Mutating an antibody Fv against Leptospira ribosomal protein uL11

The starting design is an antibody Fv with no reliably predicted position on its target, large ribosomal subunit protein uL11 from Leptospira interrogans serogroup Icterohaemorrhagiae serovar copenhageni. All structures and outcomes here are computed, not measured.

Target: MAAKKVVKQIKLQVEAGKANPAPPVGPALGQAGLNIMEFCKQFNERSKAQIGLKLPVVITVFSDRSFTFITKSPPAALLVKKAIGLETGSATPHTHKVGKITRKQLEEIAKTKMEDLNANDIDAAVNIIAGTCRSMGVTVEA

Starting design: VH: QVQLVQSGAEVKKPGASVKVSCKAFGYIFTWFAIHWVRQAPGQGLEWVGWINTNNGETNYAQKFQGRVTMTRDTSISTAYMELSRLRSDDTAVYYCARTSLSHPGLAIWGQGTMVTVSS VL: DIQMTQSPSSVSASVGDRVTIACRASESISISLNWYQQRPGKAPQLLIYAASHLQSGVPSRFSGSGSGTDFTLTINSLQPEDFATYYCQQDSGERWTFGGGTKLEIK

This is the structural model for those sequences.
């Protein structure tokens, strides 16, 4: 038996439990010749418990047009938006603030993300998340 | 510290019900499902079901349909599993477990709750 | 429901050995397979997710492989703390199922 060869990887963000053939999923997978409906079925089953989160997905495409995928944790910006109920960050974050996050919320997000962060302690993880808040126009309250 | 802390051991008679609690600490409770897994003495792991802590949606293993109810109280970050019409073969350690942020694997487990059903 | 079959049910090995544990699904689950370790008297711990991806904090001597229906967990250079029971578990179907377990014992 011959090992399958990786042809490419496709990176998307897809709402947990709600993958469907519409953009961005359909066009990205269709261009690669993949079974769009099969991906949506597998993704939705694997992610259904995480509804409310937009998950990064890395799809590995093989030479026989088969695929596998993994999901990754959401970027810190998406977690901050979810925690404070914000839909969009600021286009001018240093002059136009769009939301506020408490230190406690920040610490909870940091603890949650420590599974994926390169930080070894809570203070370093908090600093990473706080940097994300600044870049999106979210102020950190005490 | 991210952790799940379960209620204490229970001893019940056949026909009774038991309700096990699972309190979450150190993370945003509504972002992760809670699964329940049991293990009879000397036996393997058996999936009981799960609850979406955000909206309360549940899914149960077929053998527990009609006997198990999973609920949660988001105000105190606590999930519950209630098993009714208990039988002696329901004697097991009952674990709650949380998914990972990036994948459905069960990365965080409670300490387990021993439920003993004897006449 | 998807049935998961582990083999062997037990294995004896010495520190330093290489051990391979098999898991077979009754239908294709792609790579939707997780591996857990359970030491006596303890809750299970996640080792491997998505068939081959190491959970954070798990030593690199653990590896997983496979897709579809046939999967393996490999432990290279067995350590004293690795003597435990290992479970595979599928998250592909509507309802989850575990394998029967493989007990790894010191020879």
């Amino acid at each position: 038996m011959a090992a399958k060869k990786v042809v490419k990887q496709i990176k998307l963000q897809v709402e947990a439990g709600k993958a469907n053939p519409a953009p961005p999923v359909g066009p990205a997978l269709g261009q690669a010749g993949l079974n769009i409906m099969e991906f949506c079925k597998q993704f939705n089953e694997r992610s259904k418990a995480q509804i409310g989160l937009k998950l990064p997905v890395v799809i590995t495409v093989f030479s026989d047009r088969s695929f596998t995928f993994i999901t990754k944790s959401p970027p810190a910006a998406l977690l901050v938006k979810k925690a404070i109920g914000l839909e969009t960050g600021s286009a001018t974050p240093h002059t136009h603030k769009v939301g506020k996050i408490t230190r406690k919320q920040l610490e909870e997000i940091a603890k949650t993300k420590m599974e994926d962060l390169n930080a070894n302690d809570i203070d370093a993880a908090v600093n990473i998340i706080a940097g994300t808040c600044r870049s999106m126009g979210v102020t950190v309250e005490a | 510290q991210v952790q799940l802390v379960q209620s204490g051991a229970e001893v019940k008679k056949p026909g009774a019900s038991v309700k096990v609690s699972c309190k979450a600490f150190g993370y945003i409770f509504t972002w992760f499902a809670i699964h329940w897994v049991r293990q009879a003495p000397g036996q393997g792991l058996e999936w009981v079901g799960w609850i979406n802590t955000n909206n309360g949606e549940t899914n149960y293993a077929q053998k527990f349909q009609g006997r198990v109810t999973m609920t949660r109280d988001t105000s105190i970050s606590t999930a519950y599993m209630e098993l009714s019409r208990l039988r002696s073969d329901d004697t097991a350690v009952y674990y709650c477990a949380r998914t990972s942020l990036s994948h459905p694997g069960l990365a965080i487990w409670g300490q387990g709750t021993m439920v003993t059903v004897s006449s | 429901d998807i049935q998961m079959t582990q083999s062997p049910s037990s294995v004896s090995a010495s520190v330093g050995d290489r051990v391979t544990i098999a898991c077979r699904a009754s239908e294709s689950i792609s790579i939707s397979l997780n591996w857990y370790q359970q030491r006596p008297g303890k809750a299970p711990q996640l080792l491997i997710y998505a068939a081959s991806h190491l959970q954070s904090g798990v030593p690199s001597r653990f590896s997983g492989s496979g897709s579809g229906t046939d999967f393996t967990l490999t432990i290279n250079s067995l350590q004293p703390e690795d003597f435990a029971t290992y479970y595979c578990q599928q998250d592909s179907g509507e309802r989850w199922t575990f394998g029967g377990g493989t007990k790894l014992e010191i020879k």

Binder residues are marked VH or VL, and all others belong to the target. Numbering is sequential along each chain. Each step mutates the reference, meaning the best design so far, and is compared with it.

1. VL I31S shrinks a CDR-L1 isoleucine whose contacts are unknown. The sequence containing it is predicted to bind about as tightly as the start, which remains the reference. The Fv still has no clear placement.

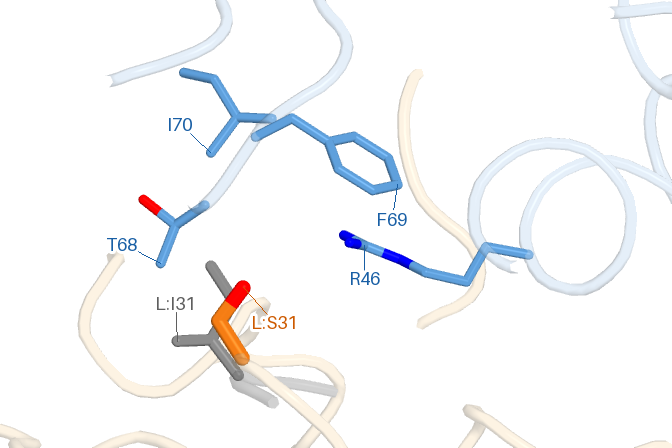
VL I31S near target Arg46, Thr68, Phe69 and Ile70, with the old side chain gray, the new one orange and target residues blue. Dashes in these pictures mark polar contacts in a single prediction; the description keeps to bonds found in a majority of the models.

2. VH W31T + S102T removes a CDR-H1 indole and adds a methyl group in CDR-H3, neither at a site with known contacts. The pair impairs predicted binding and is dropped. No dependable pose emerges to show which mutation is responsible.

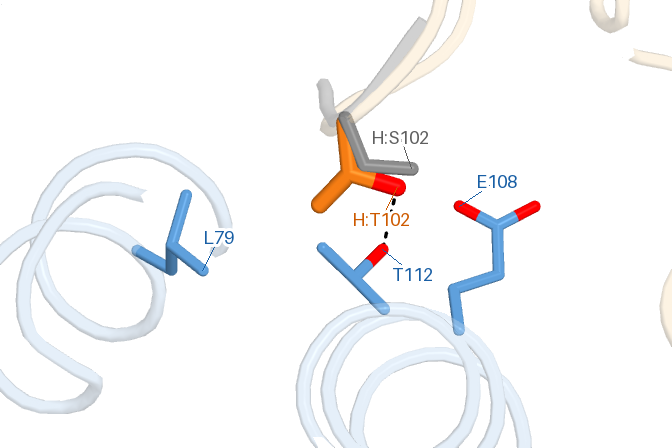
VH S102T, with the old binder laid onto the new pose and target Leu79, Glu108 and Thr112 drawn.

3. VL I31D puts an acid in place of the isoleucine from step 1. Predicted binding strength seems lower than for the reference, so the isoleucine stays. Since serine is tolerated, the charge may be the problem, though the pose is too uncertain to check.

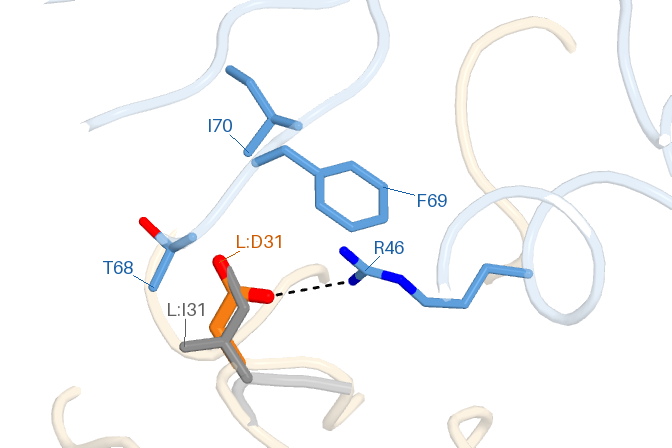
VL I31D near target Arg46, Thr68, Phe69 and Ile70.

4. VL S92R replaces a CDR-L3 serine, also without assigned contacts, with a long cation. The computed result is a regression from the reference, and the mutation is discarded. Placement remains unresolved, leaving no structural explanation.

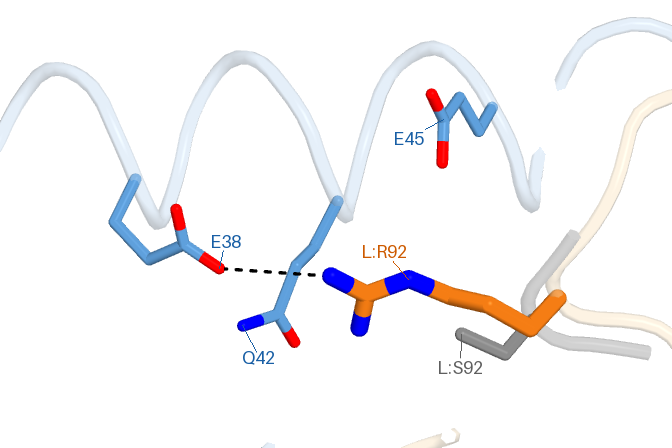
VL S92R near target Glu38, Gln42 and Glu45.

5. VH L101F + VL I31S + VL S32G enlarges a CDR-H3 leucine and trims CDR-L1, again without known partners. This sequence is predicted to bind more loosely and is set aside. It finds no settled pose, and the mutations' effects cannot be separated.

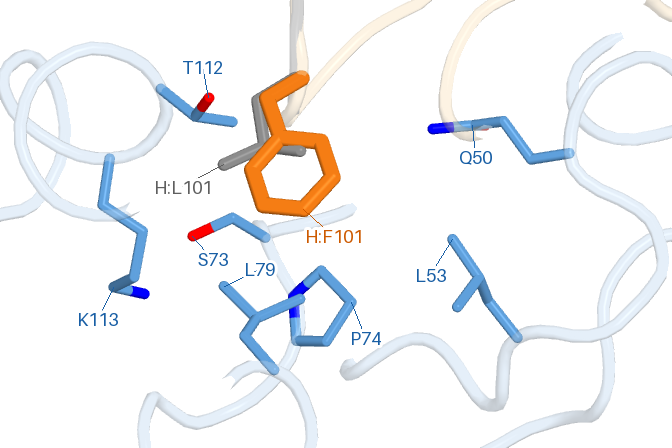
VH L101F among target residues including Gln50, Pro74, Leu79 and Thr112.

6. VH I28F exchanges a CDR-H1 isoleucine with no defined contacts for an aromatic ring. It improves predicted binding and becomes the reference. The Fv now has a defined pose, with VH Phe28 against Ala83, Gln105, Glu108 and Ile109. The broad ring probably covers this helical patch, including the carbon stems of its polar residues, better than isoleucine can.

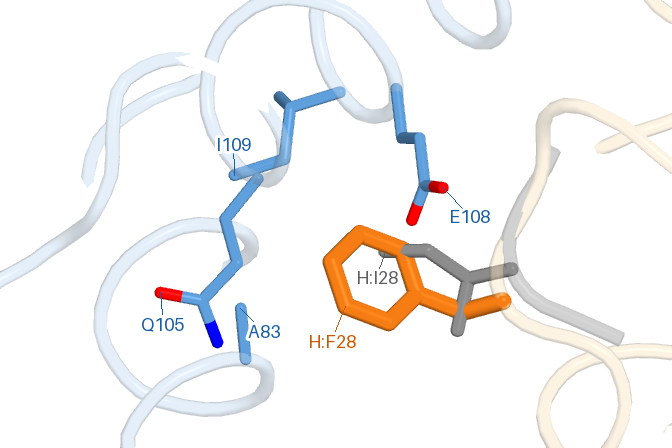
VH I28F with target Ala83, Gln105, Glu108 and Ile109.

7. VH N54D + VL I31S changes a CDR-H2 asparagine with no lasting contact and the isoleucine that now rests on Thr68, in a target strand. Predicted binding strength seems level with the reference, which is retained. VL Ser31 still meets Thr68, VH Asp54 reaches Ile51, and VH Trp31 touches Leu53. Main-chain hydrogen bonds also join VH Trp31 to Ile51 and VH Ala33 to Ala49, so extra contacts need not bring a net gain.

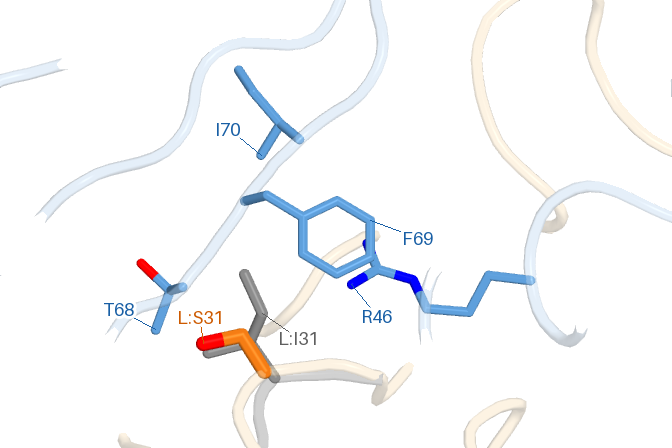
VL I31S beside target Arg46, Thr68, Phe69 and Ile70.

8. VH F28Y adds a hydroxyl to the ring lying on Ala83, Gln105, Glu108 and Ile109. The prediction is a regression, so phenylalanine stays. Tyrosine loses Ile109, perhaps because its polar tip suits that hydrophobic spot poorly. VH Ser100 and VL Ser56 gain contact with Glu115, but the VH Arg98 salt bridge to it disappears, as do hydrogen bonds from VH Ser102 to Asp116 and VL Ser32 to Arg46.

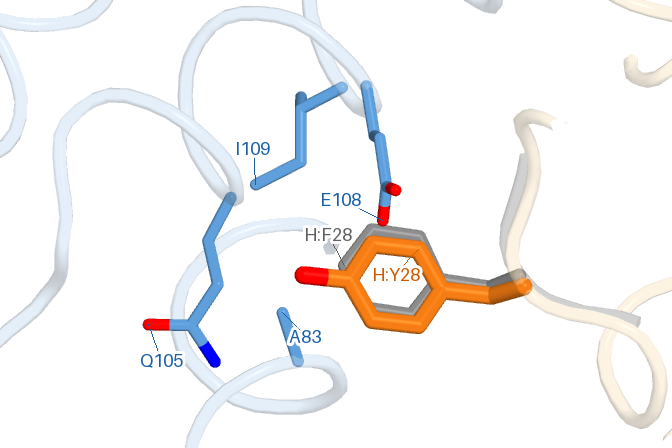
VH F28Y with target Ala83, Gln105, Glu108 and Ile109.

9. VH S102T + VL E94A alters both CDR3 loops. The serine hydrogen-bonds with Thr71 and Asp116 and lies against Lys72 and Ser73, while the glutamate has a backbone hydrogen bond with Lys48. The sequence is predicted to bind more loosely and is not kept. VH Thr102 loses Asp116, VL Ala94 only grazes Glu45 and Lys48, and wider shifts break the VH Arg98 salt bridge. Threonine's methyl may crowd a snug polar site, but neither mutation is tested alone.

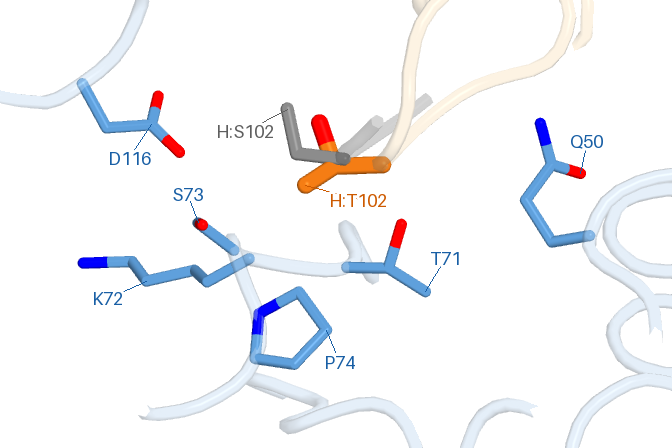
VH S102T among target residues including Thr71, Lys72, Ser73 and Asp116.

10. VH H103S shortens a CDR-H3 histidine that only brushes Gln50, Thr71 and Asp116. It is worth a look because it sharply impairs predicted binding, leaving the reference unchanged. The defined pose is lost. Such light contacts hardly explain this, and the histidine may instead support the loop's shape.

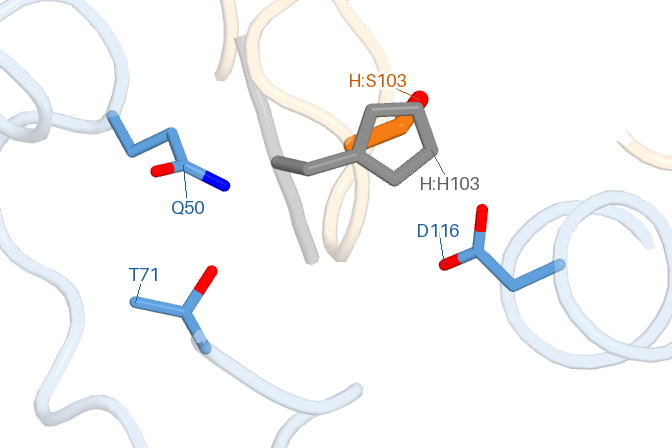
VH H103S with target Gln50, Thr71 and Asp116.

11. VH L101K replaces a leucine that nestles among Pro74, Leu79 and Thr112 and makes a backbone hydrogen bond with Gln50. Predicted binding strength seems far lower than for the reference, so leucine stays. The Fv no longer docks reliably, plausibly because burying a charge in this largely nonpolar site is costly.

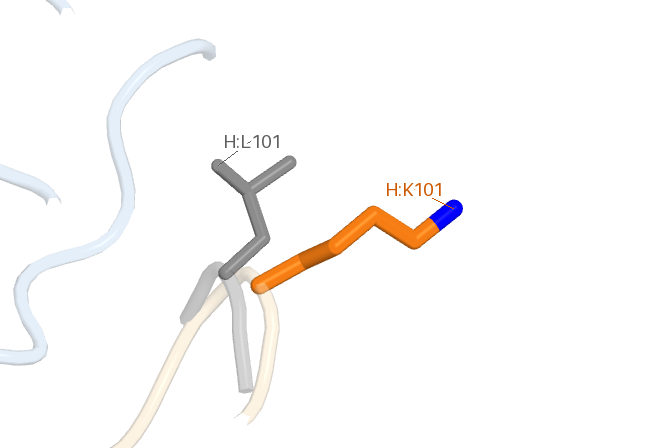
VH L101K, with the old binder laid onto the new pose and no target residue close enough to draw.

12. VH W31E + F32M replaces neighboring CDR-H1 aromatics, the tryptophan lying across Leu79, Lys82 and Ala83 and the phenylalanine against Thr112. The computed result is a large regression, and both mutations are dropped. The pose becomes uncertain. Losing aromatic cover over these helices is a likely cause, though either mutation could dominate.

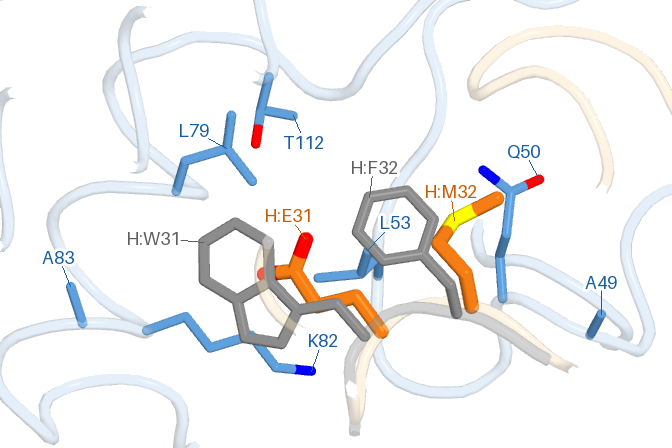
VH W31E + F32M with target residues including Leu79, Lys82, Ala83 and Thr112.

13. VH N54D + VH T99P + VL S30G changes two VH residues without lasting target contacts and a CDR-L1 serine that skims Gln42, Arg46, Phe67 and Thr68. This sequence is predicted to bind far more tightly and becomes the reference. VH Pro99 meets Ala49 and VH Asp54 meets Ile51, while VL Gly30 has no consistent partner and VL Ser56 loses a hydrogen bond to Asn118. The CDR-H1 contacts gained in step 7 return. Since they bring no net gain there, proline stiffening the base of CDR-H3 is an attractive explanation, but it is not isolated.

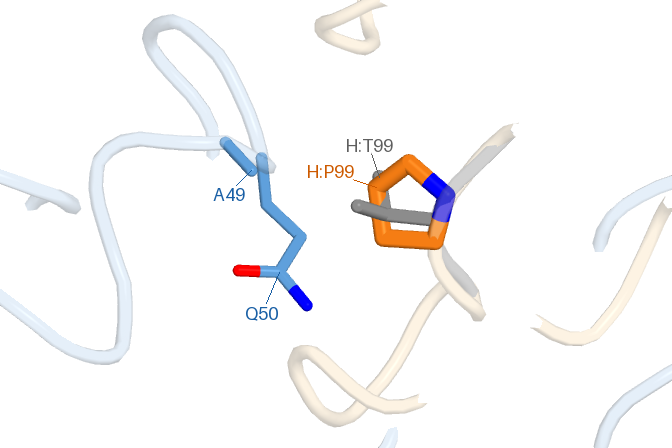
VH T99P with target Ala49 and Gln50.

14. VH Y27N + F28H + H103T changes a tyrosine lightly touching Glu108 and Thr112, the phenylalanine on the Ala83 and Ile109 patch, and the histidine, which now has a backbone hydrogen bond with Gln50. The combination severely impairs predicted binding and is discarded. No reliable pose survives. This fits the sensitivity seen in steps 8 and 10 without singling out one mutation.

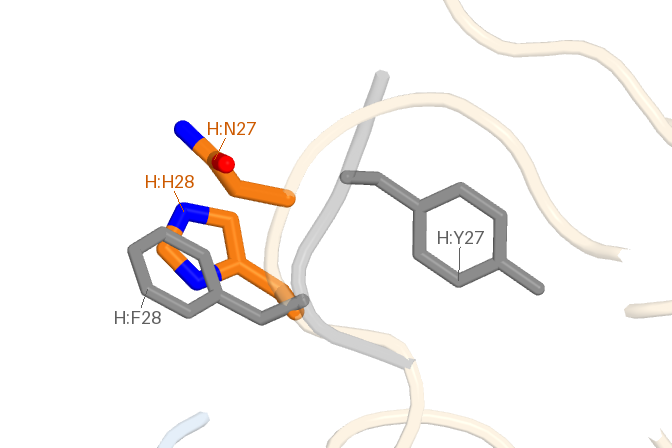
VH Y27N + F28H, with the old binder laid onto the new pose and no target residue close enough to draw.

15. VL G30S + E94R restores serine in place of the noncontacting glycine and reverses the charge of a glutamate now close to the like-charged Glu45. Predicted binding strength seems higher than for the reference, and both mutations are kept. VL Ser30 brushes Gln42, Phe67 and Thr68. Relieving repulsion from Glu45 may help, but VL Arg94 sits near the positive Lys48, and VH Ser100 and VH His103 lose backbone hydrogen bonds to Gln50. The contacts do not clearly explain the gain.

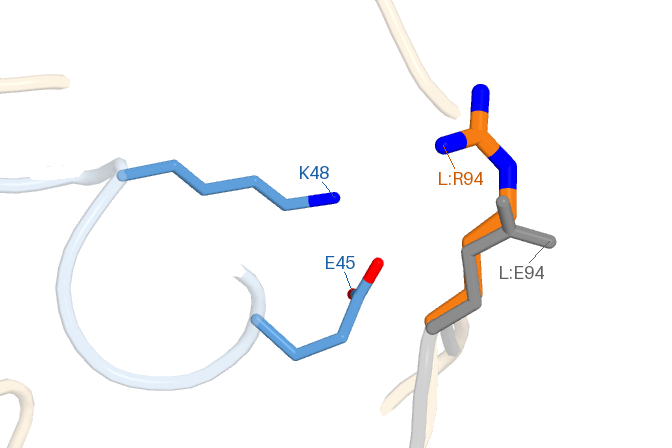
VL E94R with target Glu45 and Lys48.

The best design comes from step 15 and carries VH I28F + VH N54D + VH T99P + VL E94R. It has a confidently modelled interface and is predicted to bind far better than the start.

Final design: VH: QVQLVQSGAEVKKPGASVKVSCKAFGYFFTWFAIHWVRQAPGQGLEWVGWINTDNGETNYAQKFQGRVTMTRDTSISTAYMELSRLRSDDTAVYYCARPSLSHPGLAIWGQGTMVTVSS VL: DIQMTQSPSSVSASVGDRVTIACRASESISISLNWYQQRPGKAPQLLIYAASHLQSGVPSRFSGSGSGTDFTLTINSLQPEDFATYYCQQDSGRRWTFGGGTKLEIK

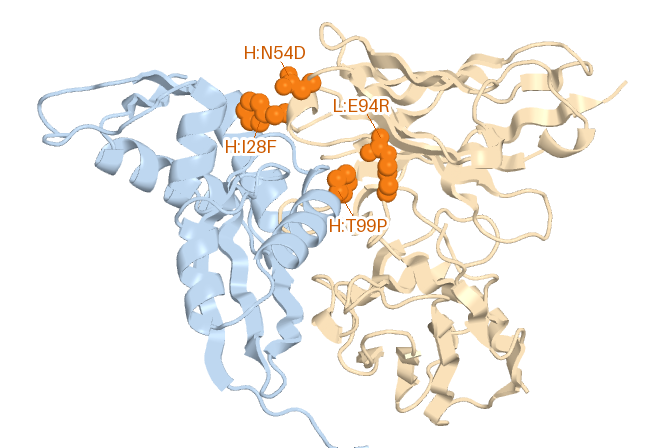
The final complex, with the target pale blue, the binder pale orange and side chains that differ from the start as orange spheres.

For this target, the predictions favor an interface carried mainly by CDR-H1 and CDR-H3. The clearest preference is phenylalanine at VH 28, against the helical patch around Ala83 and Ile109, with aromatics retained at VH 31 and 32. In CDR-H3 they favor leucine at VH 101 among Pro74, Leu79 and Thr112, histidine at VH 103, and probably a small serine at VH 102 to bond with Asp116. VH Arg98 supplies a salt bridge to Glu115.

The better designs also meet the target loop at Ala49 and Ile51 through the CDR-H1 main chain, VH Asp54 and VH Pro99. Those two residues, like VL Arg94, are supported only in combination with other mutations. The predictions argue against a polar ring tip at VH 28, lysine at VH 101, shrinking VH His103, stripping the CDR-H1 aromatics, aspartate at VL 31 and arginine at VL 92.